The starting design was a 126-residue nanobody that sat against a bacterial phosphohydrolase, holding it with CDR2 and CDR3. Nothing was tested at the bench: the structures and all effects on binding were computed.

Target sequence: MSEVPLTSTVTCPNCGKKTEETMPEDSCQYFWECPHCGEVLKAKQEDCCVFCSYGDTACPPVQQDQHCC

Starting nanobody: QVQLVESGGGLVQAGGSLRLSCAASGRTDSISVMGWFRQAPGKEREIVGAIILKYDLTYYADSVRGRVTISRDYAQNTVYLQMNSLKPEDTAVYYCAAGRDPLGGDPRRESEYDYWGQGTQVTVSS

In silico complex, binder last:
């Protein structure tokens, strides 16, 4: 019995600032808006969620070996 | 209540192009995302692409990347799916869907969409 981590620290590629985000437990979030500069990101081509691309922890479904894409 | 009506489907030869339209009517002020899905015979319905209306930000599935473009009519709640270089594998019923959850969701998931059209058939002959 273990719960997957639900937080990820996102580094915005536009302004460089780090933001701790709470991730959805059961979905792979694809877009993210930086709260500091307003830049809207989408997952990189090789990734299925924005947290896999720009965060320090993968989306919960990816951590549980579920496909997002 | 939102109603979605797809149009533009039909028969086309491989290598050809089609543009599908999805007109939304009713209480459309809460719609934040619109998506295109397709279901080929004997397969599960799959995402083709989606657009986040506020940002004109698009997503495309890998199987169609580079061959499709989603656009919208800013004066009306209508989105388009332009499909080029069509292949027989693109044969399917194409569905328009609309949802209310903006950036926090996954536009690839059917559960993100509250409203669905009845579909339009696209058939690509070799």
């Amino acid at each position: 019995m273990s719960e997957v981590p639900l937080t990820s620290t996102v580094t915005c590629p536009n302004c460089g600032k780090k933001t701790e985000e709470t991730m959805p437990e059961d979905s792979c979030q694809y877009f993210w808006e930086c709260p500091h500069c307003g830049e809207v990101l989408k997952a990189k081509q090789e990734d299925c969620c924005v947290f896999c691309s720009y965060g320090d922890t993968a989306c919960p479904p990816v951590q549980q070996d579920q496909h997002c894409c | 209540q939102v109603q979605l009506v797809e149009s533009g489907g039909g028969l086309v030869q491989a290598g050809g192009s089609l543009r599908l339209s999805c007109a939304a009517s009713g209480r459309t002020d809460s719609i934040s995302v619109m998506g295109w899905f397709r279901q080929a015979p004997g397969k599960e319905r799959e995402i083709v692409g989606a657009i986040i209306l506020k940002y004109d930000l698009t997503y495309y599935a890998d199987s169609v990347r580079g061959r499709v473009t989603i656009s919208r009519d800013y004066a009306q709640n209508t989105v388009y799916l332009q499909m080029n270089s069509l292949k027989p594998e693109d044969t399917a019923v194409y569905y328009c869907a609309a949802g209310r959850d903006p950036l926090g969701g996954d536009p690839r998931r059917e559960s993100e969409y509250d409203y669905w059209g009845q579909g339009t058939q696209v058939t690509v002959s070799s």

Residues are numbered sequentially along each chain, without an antibody numbering scheme. CDR2 lay against target strand residues Phe31, Glu33, Val40 and Lys42 and reached the loop residue Tyr30. CDR3 also met target Tyr30 and Phe31, along with loop residues Asp26, Ser27, Cys28 and Cys48. Each variant was made from the best design so far, the incumbent, and compared with it.

The first substitution, p.Leu103Ile, changed a CDR3 leucine that rested on target Phe31. The complex showed essentially unchanged predicted binding, and the incumbent stayed. Ile103 touched target Phe31 and Trp32, and binder Leu57 reached target Lys42. The two similarly sized hydrophobic side chains appeared interchangeable here.

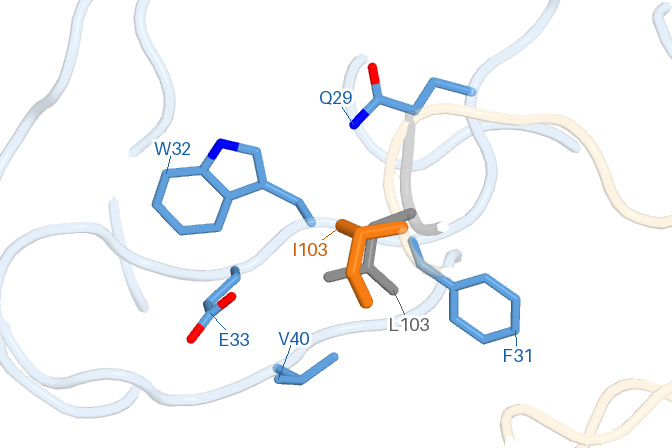
p.Leu103Ile near target Phe31, Trp32 and Glu33, with the old side chain gray, the new one orange and target residues blue. Here and below, any dashes link polar atoms that lie close in one sampled model; a bond that most other predictions lack is treated as absent in the text.

In CDR2, p.Leu57Tyr replaced a leucine lying against target Phe31 and Val40. The prediction was unfavorable, and leucine was kept. The variant could not be placed reliably on the target, perhaps because a long, rigid ring with a polar tip fitted poorly between those hydrophobic residues.

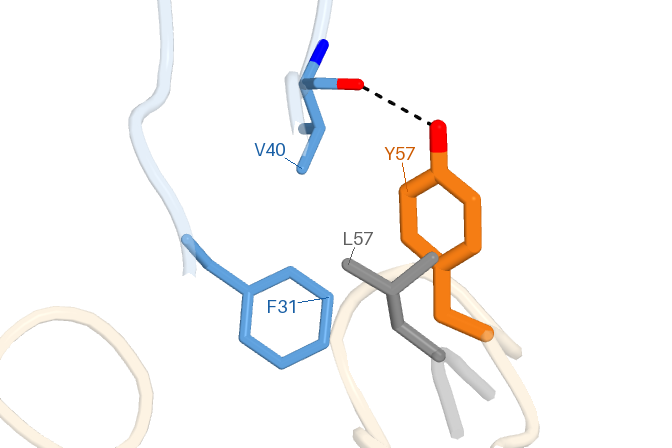
p.Leu57Tyr with target Phe31 and Val40.

Next, p.Val33Ile and p.Ile52Leu were made together. Binder Val33, in CDR1, had no steady target contact, while Ile52, in CDR2, leaned on target Phe31. Predicted affinity was gained, and this variant became the incumbent. Leu52 stayed on target Phe31, and Ile33 just grazed it. Binder Leu103 now met target Glu33, Gly105 formed a backbone-to-backbone hydrogen bond with target Tyr30, and Tyr55 lost its hydrogen bond to target Glu33. A better fit around Phe31 was plausible, though neither substitution could be credited alone.

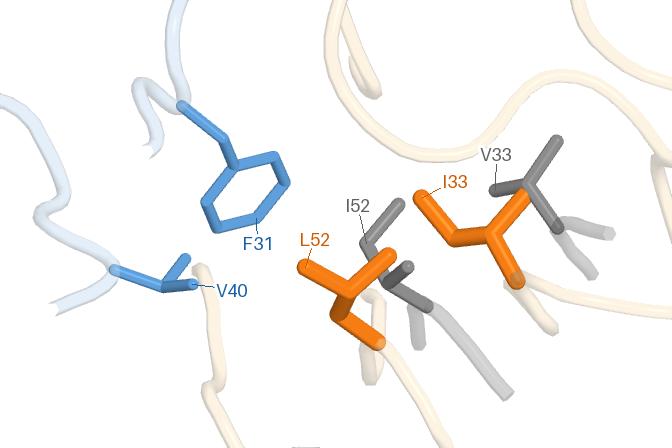
p.Val33Ile and p.Ile52Leu with target Phe31 and Val40.

The pair p.Leu52Arg and p.Gly104Ala altered that leucine on target Phe31 and a CDR3 glycine that brushed target Pro24 and Gln29. The modelled interaction was greatly weakened, and both were discarded. No dependable pose emerged. A charge on the hydrophobic patch or a less flexible CDR3 could each have been responsible.

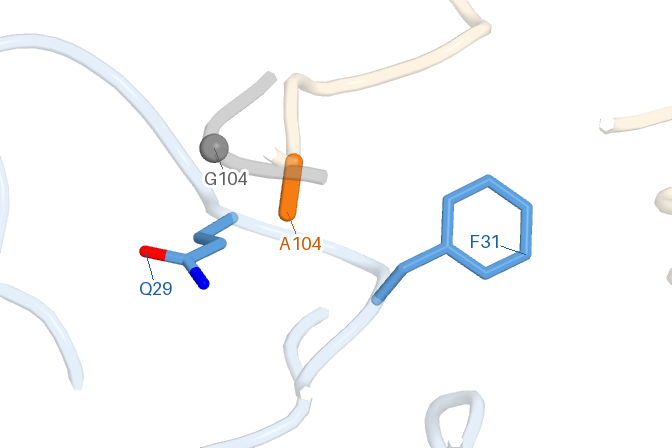
p.Gly104Ala, laid onto the incumbent's pose, with target Gln29 and Phe31.

In CDR3, p.Arg108Phe replaced an arginine that hydrogen-bonded to the backbone of target Cys28 and Cys48 and lay against Cys48 and Cys68. The variant was predicted to bind far less tightly than the incumbent and was dropped. Its position on the target was uncertain. Phenylalanine cannot make those hydrogen bonds, and in this loop it apparently found nothing to compensate.

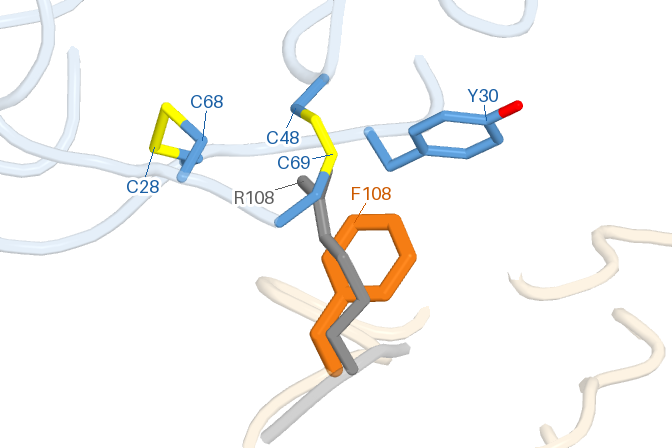
p.Arg108Phe with target Cys28, Tyr30, Cys48, Cys68 and Cys69.

With p.Tyr59Gly, a CDR2 ring resting on target Tyr30 was removed. The nanobody was expected to bind much more weakly, so tyrosine stayed. No convincing complex was obtained, suggesting that the aromatic contact was an anchor, although glycine might also have loosened the binder's own backbone.

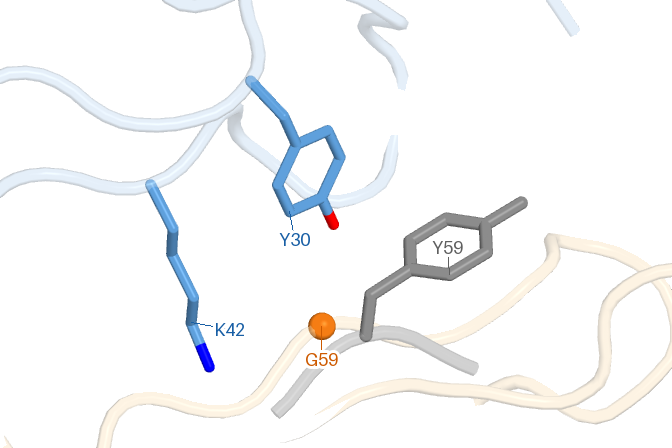
p.Tyr59Gly with target Tyr30 and Lys42.

Another variant combined p.Tyr59Glu with p.Pro107Glu. Binder Tyr59 had touched target Tyr30, and Pro107, in CDR3, both Tyr30 and Phe31. Predicted binding was severely impaired, and the pair was rejected. The binder had no well-defined placement. Carboxylates are costly to bury against aromatic rings, which probably mattered, but the two effects could not be separated.

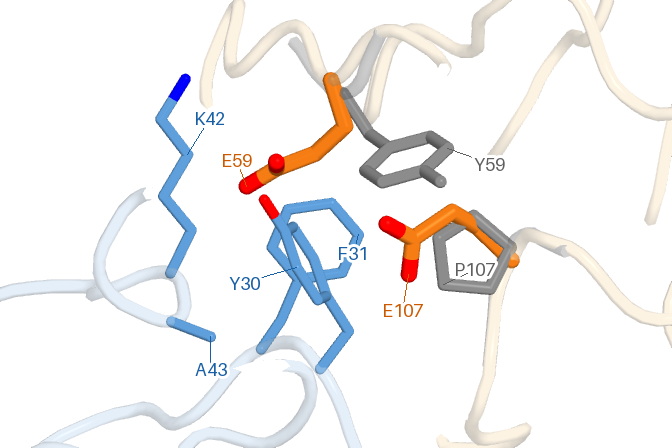
p.Tyr59Glu and p.Pro107Glu, laid onto the incumbent's pose, with target Tyr30, Phe31 and Lys42.

The substitution p.Glu110Ala trimmed a CDR3 residue that had no lasting contact with the target. It had no appreciable computed effect and was not adopted. Alanine made no steady contact either, so the charge here seemed to contribute little.

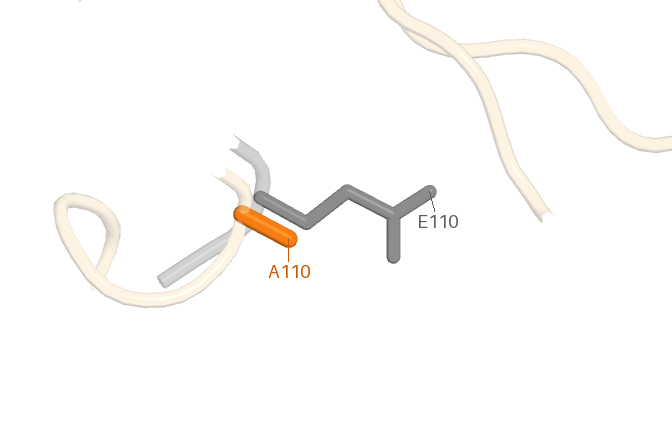
p.Glu110Ala, with no target residue near enough to be drawn.

In CDR2, p.Thr58Lys changed a residue joined to target Lys42 by a backbone hydrogen bond. Predicted affinity was neither gained nor lost to any clear degree, and threonine remained. Lys58 kept the bond, as might be expected of a main-chain contact that depends little on the side chain.

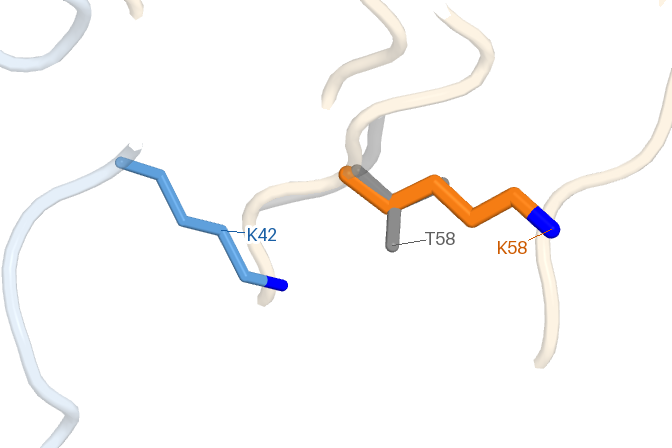
p.Thr58Lys with target Lys42.

Position 52 was revisited with p.Leu52Tyr, replacing the leucine on target Phe31. The modelled interaction was weakened, and leucine was retained. The variant lacked a trustworthy pose. A site that had accommodated isoleucine and leucine may have been too tight or too nonpolar for tyrosine.

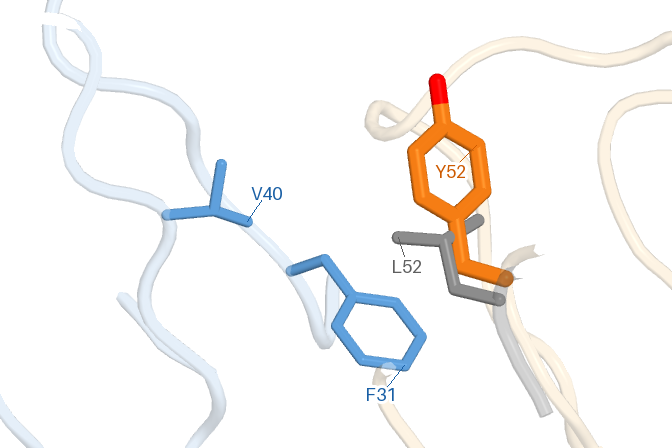
p.Leu52Tyr with target Phe31 and Val40.

Then p.Leu103Trp enlarged the CDR3 residue that lay against target Glu33. This complex was predicted to bind less tightly than the incumbent, which stood. Trp103 made no steady target contact, and binder Arg109 came away from target Ser27. The indole was probably too bulky for a place that had accepted leucine or isoleucine.

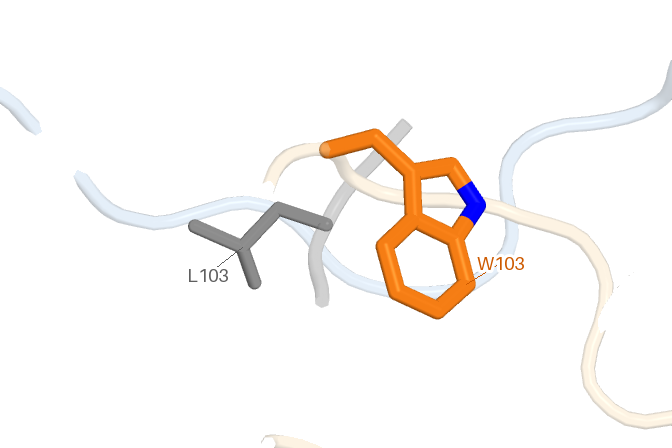
p.Leu103Trp, with the incumbent laid onto the variant's pose and no target residue near enough to be drawn.

Further along CDR3, p.Arg109Tyr replaced an arginine touching target Ser27. The binder was expected to hold the target more weakly, and arginine was kept. Tyr109 found no stable partner, binder Asp106 left target Cys28, and Arg108 lost its hydrogen bond to that residue's backbone, although Tyr55 regained its bond to target Glu33. The flexible arginine may have helped seat CDR3 against this polar loop.

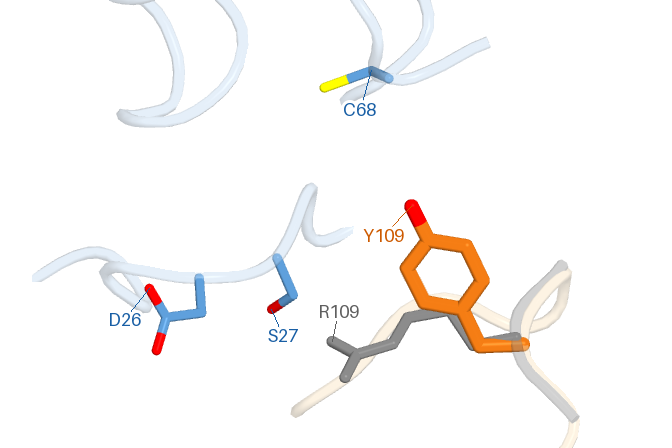
p.Arg109Tyr with target Asp26, Ser27 and Cys68.

With p.Arg108Tyr, the arginine bonded to the backbone of target Cys28 and Cys48 was exchanged for a phenol. The complex showed impaired predicted binding and was set aside. Tyr108 bonded to the Cys28 backbone and touched target Cys28 and Cys68, but not Cys48. Binder Thr58 and Asp106 gained hydrogen bonds to target Lys42 and Ser27, respectively, while Gly105 lost its bond to target Tyr30 and Asp106 its packing on Cys28. The new bonds apparently did not offset the losses.

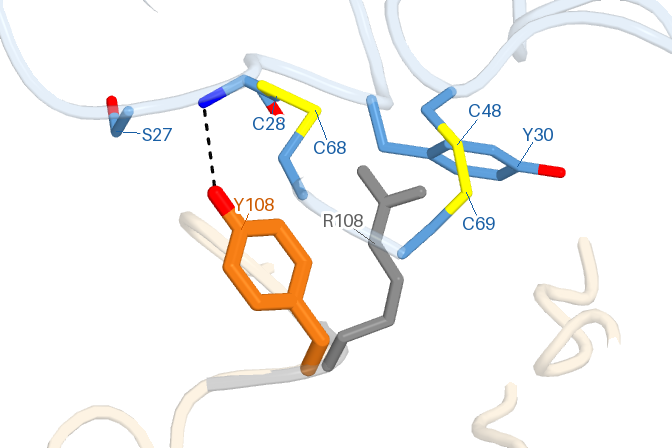
p.Arg108Tyr with target Cys28, Tyr30, Cys48 and Cys68.

The neighboring substitutions p.Asp106Asn and p.Pro107Leu came together. Binder Asp106 had rested on target Cys28, and Pro107 on target Tyr30 and Phe31. The computed effect was unfavorable, and neither was carried forward. Leu107 kept both aromatic contacts, and Asn106 touched target Ser27 and Cys28 and bonded to the Cys69 backbone. Binder Arg108 lost its bond to target Cys28. These contacts did not clearly explain the decline or assign it to either substitution.

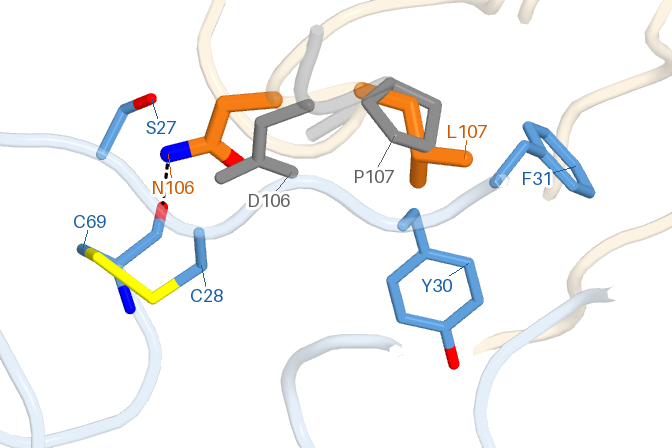
p.Asp106Asn and p.Pro107Leu with target Ser27, Cys28, Tyr30, Phe31 and Cys69.

On its own, p.Pro107Thr put a small polar side chain where proline met target Tyr30 and Phe31. Some predicted affinity was lost, and the incumbent stayed. Thr107 touched only Phe31, and binder Gly105 and Arg108 lost their bonds to target Tyr30 and Cys28, respectively. Binder Leu103 reached target Trp32, while Asp106 touched target Ser27 and bonded to the Cys28 backbone. Poorer coverage of Tyr30 was a likely cause.

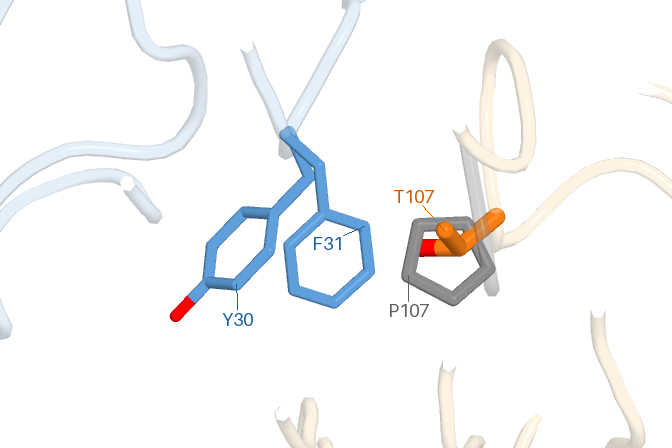
p.Pro107Thr with target Tyr30 and Phe31.

In p.Pro107Ile, the same proline on target Tyr30 and Phe31 gave way to a branched hydrocarbon. The modelled interaction was strengthened, and this variant became the incumbent. Ile107 touched both rings. Binder Leu103, Asp106 and Arg108 gained and lost the same contacts as with threonine, but Gly105 kept its bond to target Tyr30. Isoleucine and threonine both branch at the beta carbon, so the comparison suggested that the larger, wholly nonpolar side chain better suited the aromatic pair.

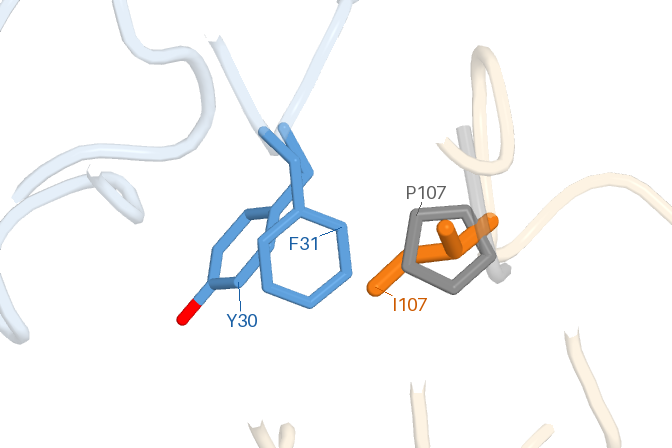
p.Pro107Ile with target Tyr30 and Phe31.

The next variant carried p.Tyr55Ile and p.Ile107Phe. Binder Tyr55, in CDR2, had lain on target Val40, and Ile107 on target Tyr30 and Phe31. It was predicted to bind far less tightly than the incumbent and was rejected. No reliable pose was found. Lost reach at position 55, crowding at 107, or both might have been to blame.

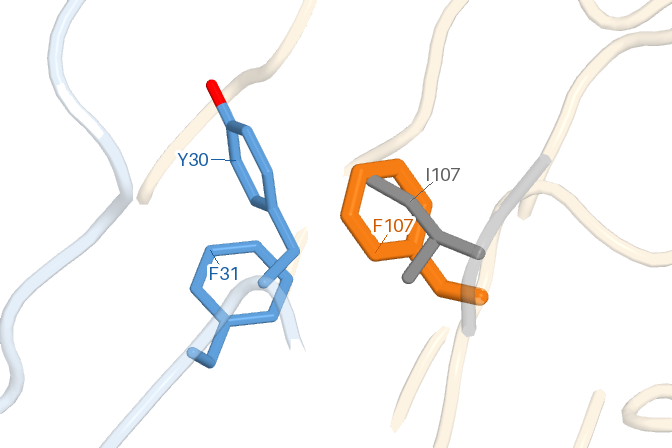
p.Ile107Phe with target Tyr30 and Phe31.

Within CDR2, p.Tyr55Leu was paired with p.Leu57Ile. Both original residues touched target Val40, and Leu57 also touched Phe31. Binding was expected to be much weaker, and both originals were kept. The complex could not be modelled with confidence. Since the side chains remained hydrophobic, shape seemed to matter, though neither substitution was isolated.

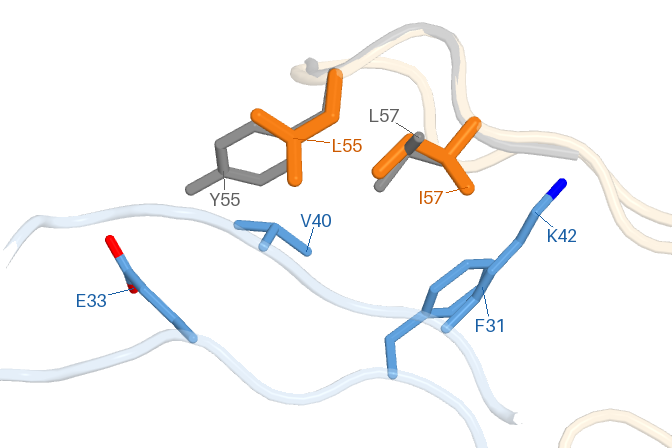
p.Tyr55Leu and p.Leu57Ile, laid onto the incumbent's pose, with target Phe31, Glu33, Val40 and Lys42.

The substitution p.Arg108Phe was then made again, now beside Ile107. Here the arginine bonded to the backbone of target Cys48 and touched Cys48 and Cys69. The complex showed improved predicted binding and became the incumbent. Phe108 nestled among target Cys28, Tyr30, Cys48, Cys68 and Cys69. Binder Leu103 reached target Val40, and Gly105 lost its bond to target Tyr30. Only position 107 distinguished this variant from the earlier p.Arg108Phe. With proline gone, the arginine had already lost its Cys28 bond and so had less to give up, and the loop could perhaps now present a ring to this sulfur-rich patch.

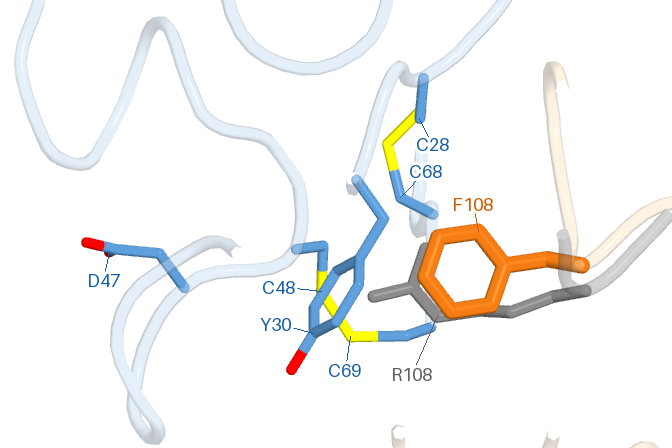
p.Arg108Phe with target Cys28, Tyr30, Cys48, Cys68 and Cys69.

That variant was the best overall, carrying p.Val33Ile, p.Ile52Leu, p.Pro107Ile and p.Arg108Phe. It was predicted to bind far better than the starting design, with moderate confidence in the modelled interface.

Final nanobody: QVQLVESGGGLVQAGGSLRLSCAASGRTDSISIMGWFRQAPGKEREIVGAILLKYDLTYYADSVRGRVTISRDYAQNTVYLQMNSLKPEDTAVYYCAAGRDPLGGDIFRESEYDYWGQGTQVTVSS

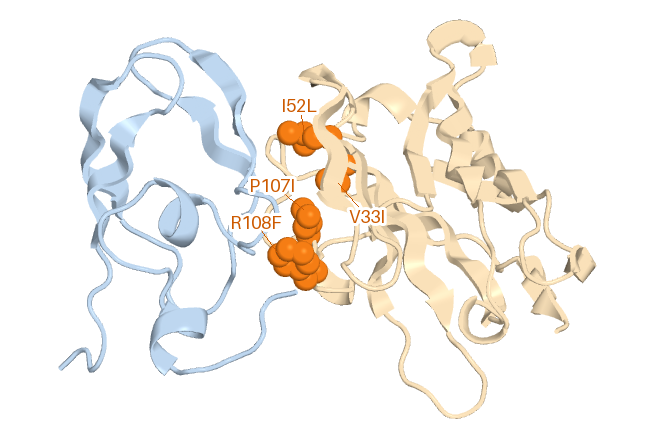
The final complex, with the target pale blue, the binder pale orange and the side chains that differ from the start as orange spheres.

Overall, the predictions favored close hydrophobic coverage of target Tyr30, Phe31 and Val40. In CDR2 this meant leucines at 52 and 57 and tyrosines at 55 and 59. In CDR3 it meant a medium aliphatic residue at 103, isoleucine at 107 and phenylalanine at 108 against the target's cysteines, with that phenylalanine favored beside Ile107 but strongly disfavored beside Pro107. Binder Asp106 and Arg109 supplied hydrogen bonds to the backbone of target Cys28 and Asp26, respectively, while the side chains at 58 and 110 seemed to matter little.

The predictions argued against large aromatics at 52, 57, 103 and 109, threonine at 107, and removal of the ring at 59. Charges facing the aromatic patch and aliphatic replacements for Tyr55 also fared badly, though only in paired substitutions, which made those warnings less certain.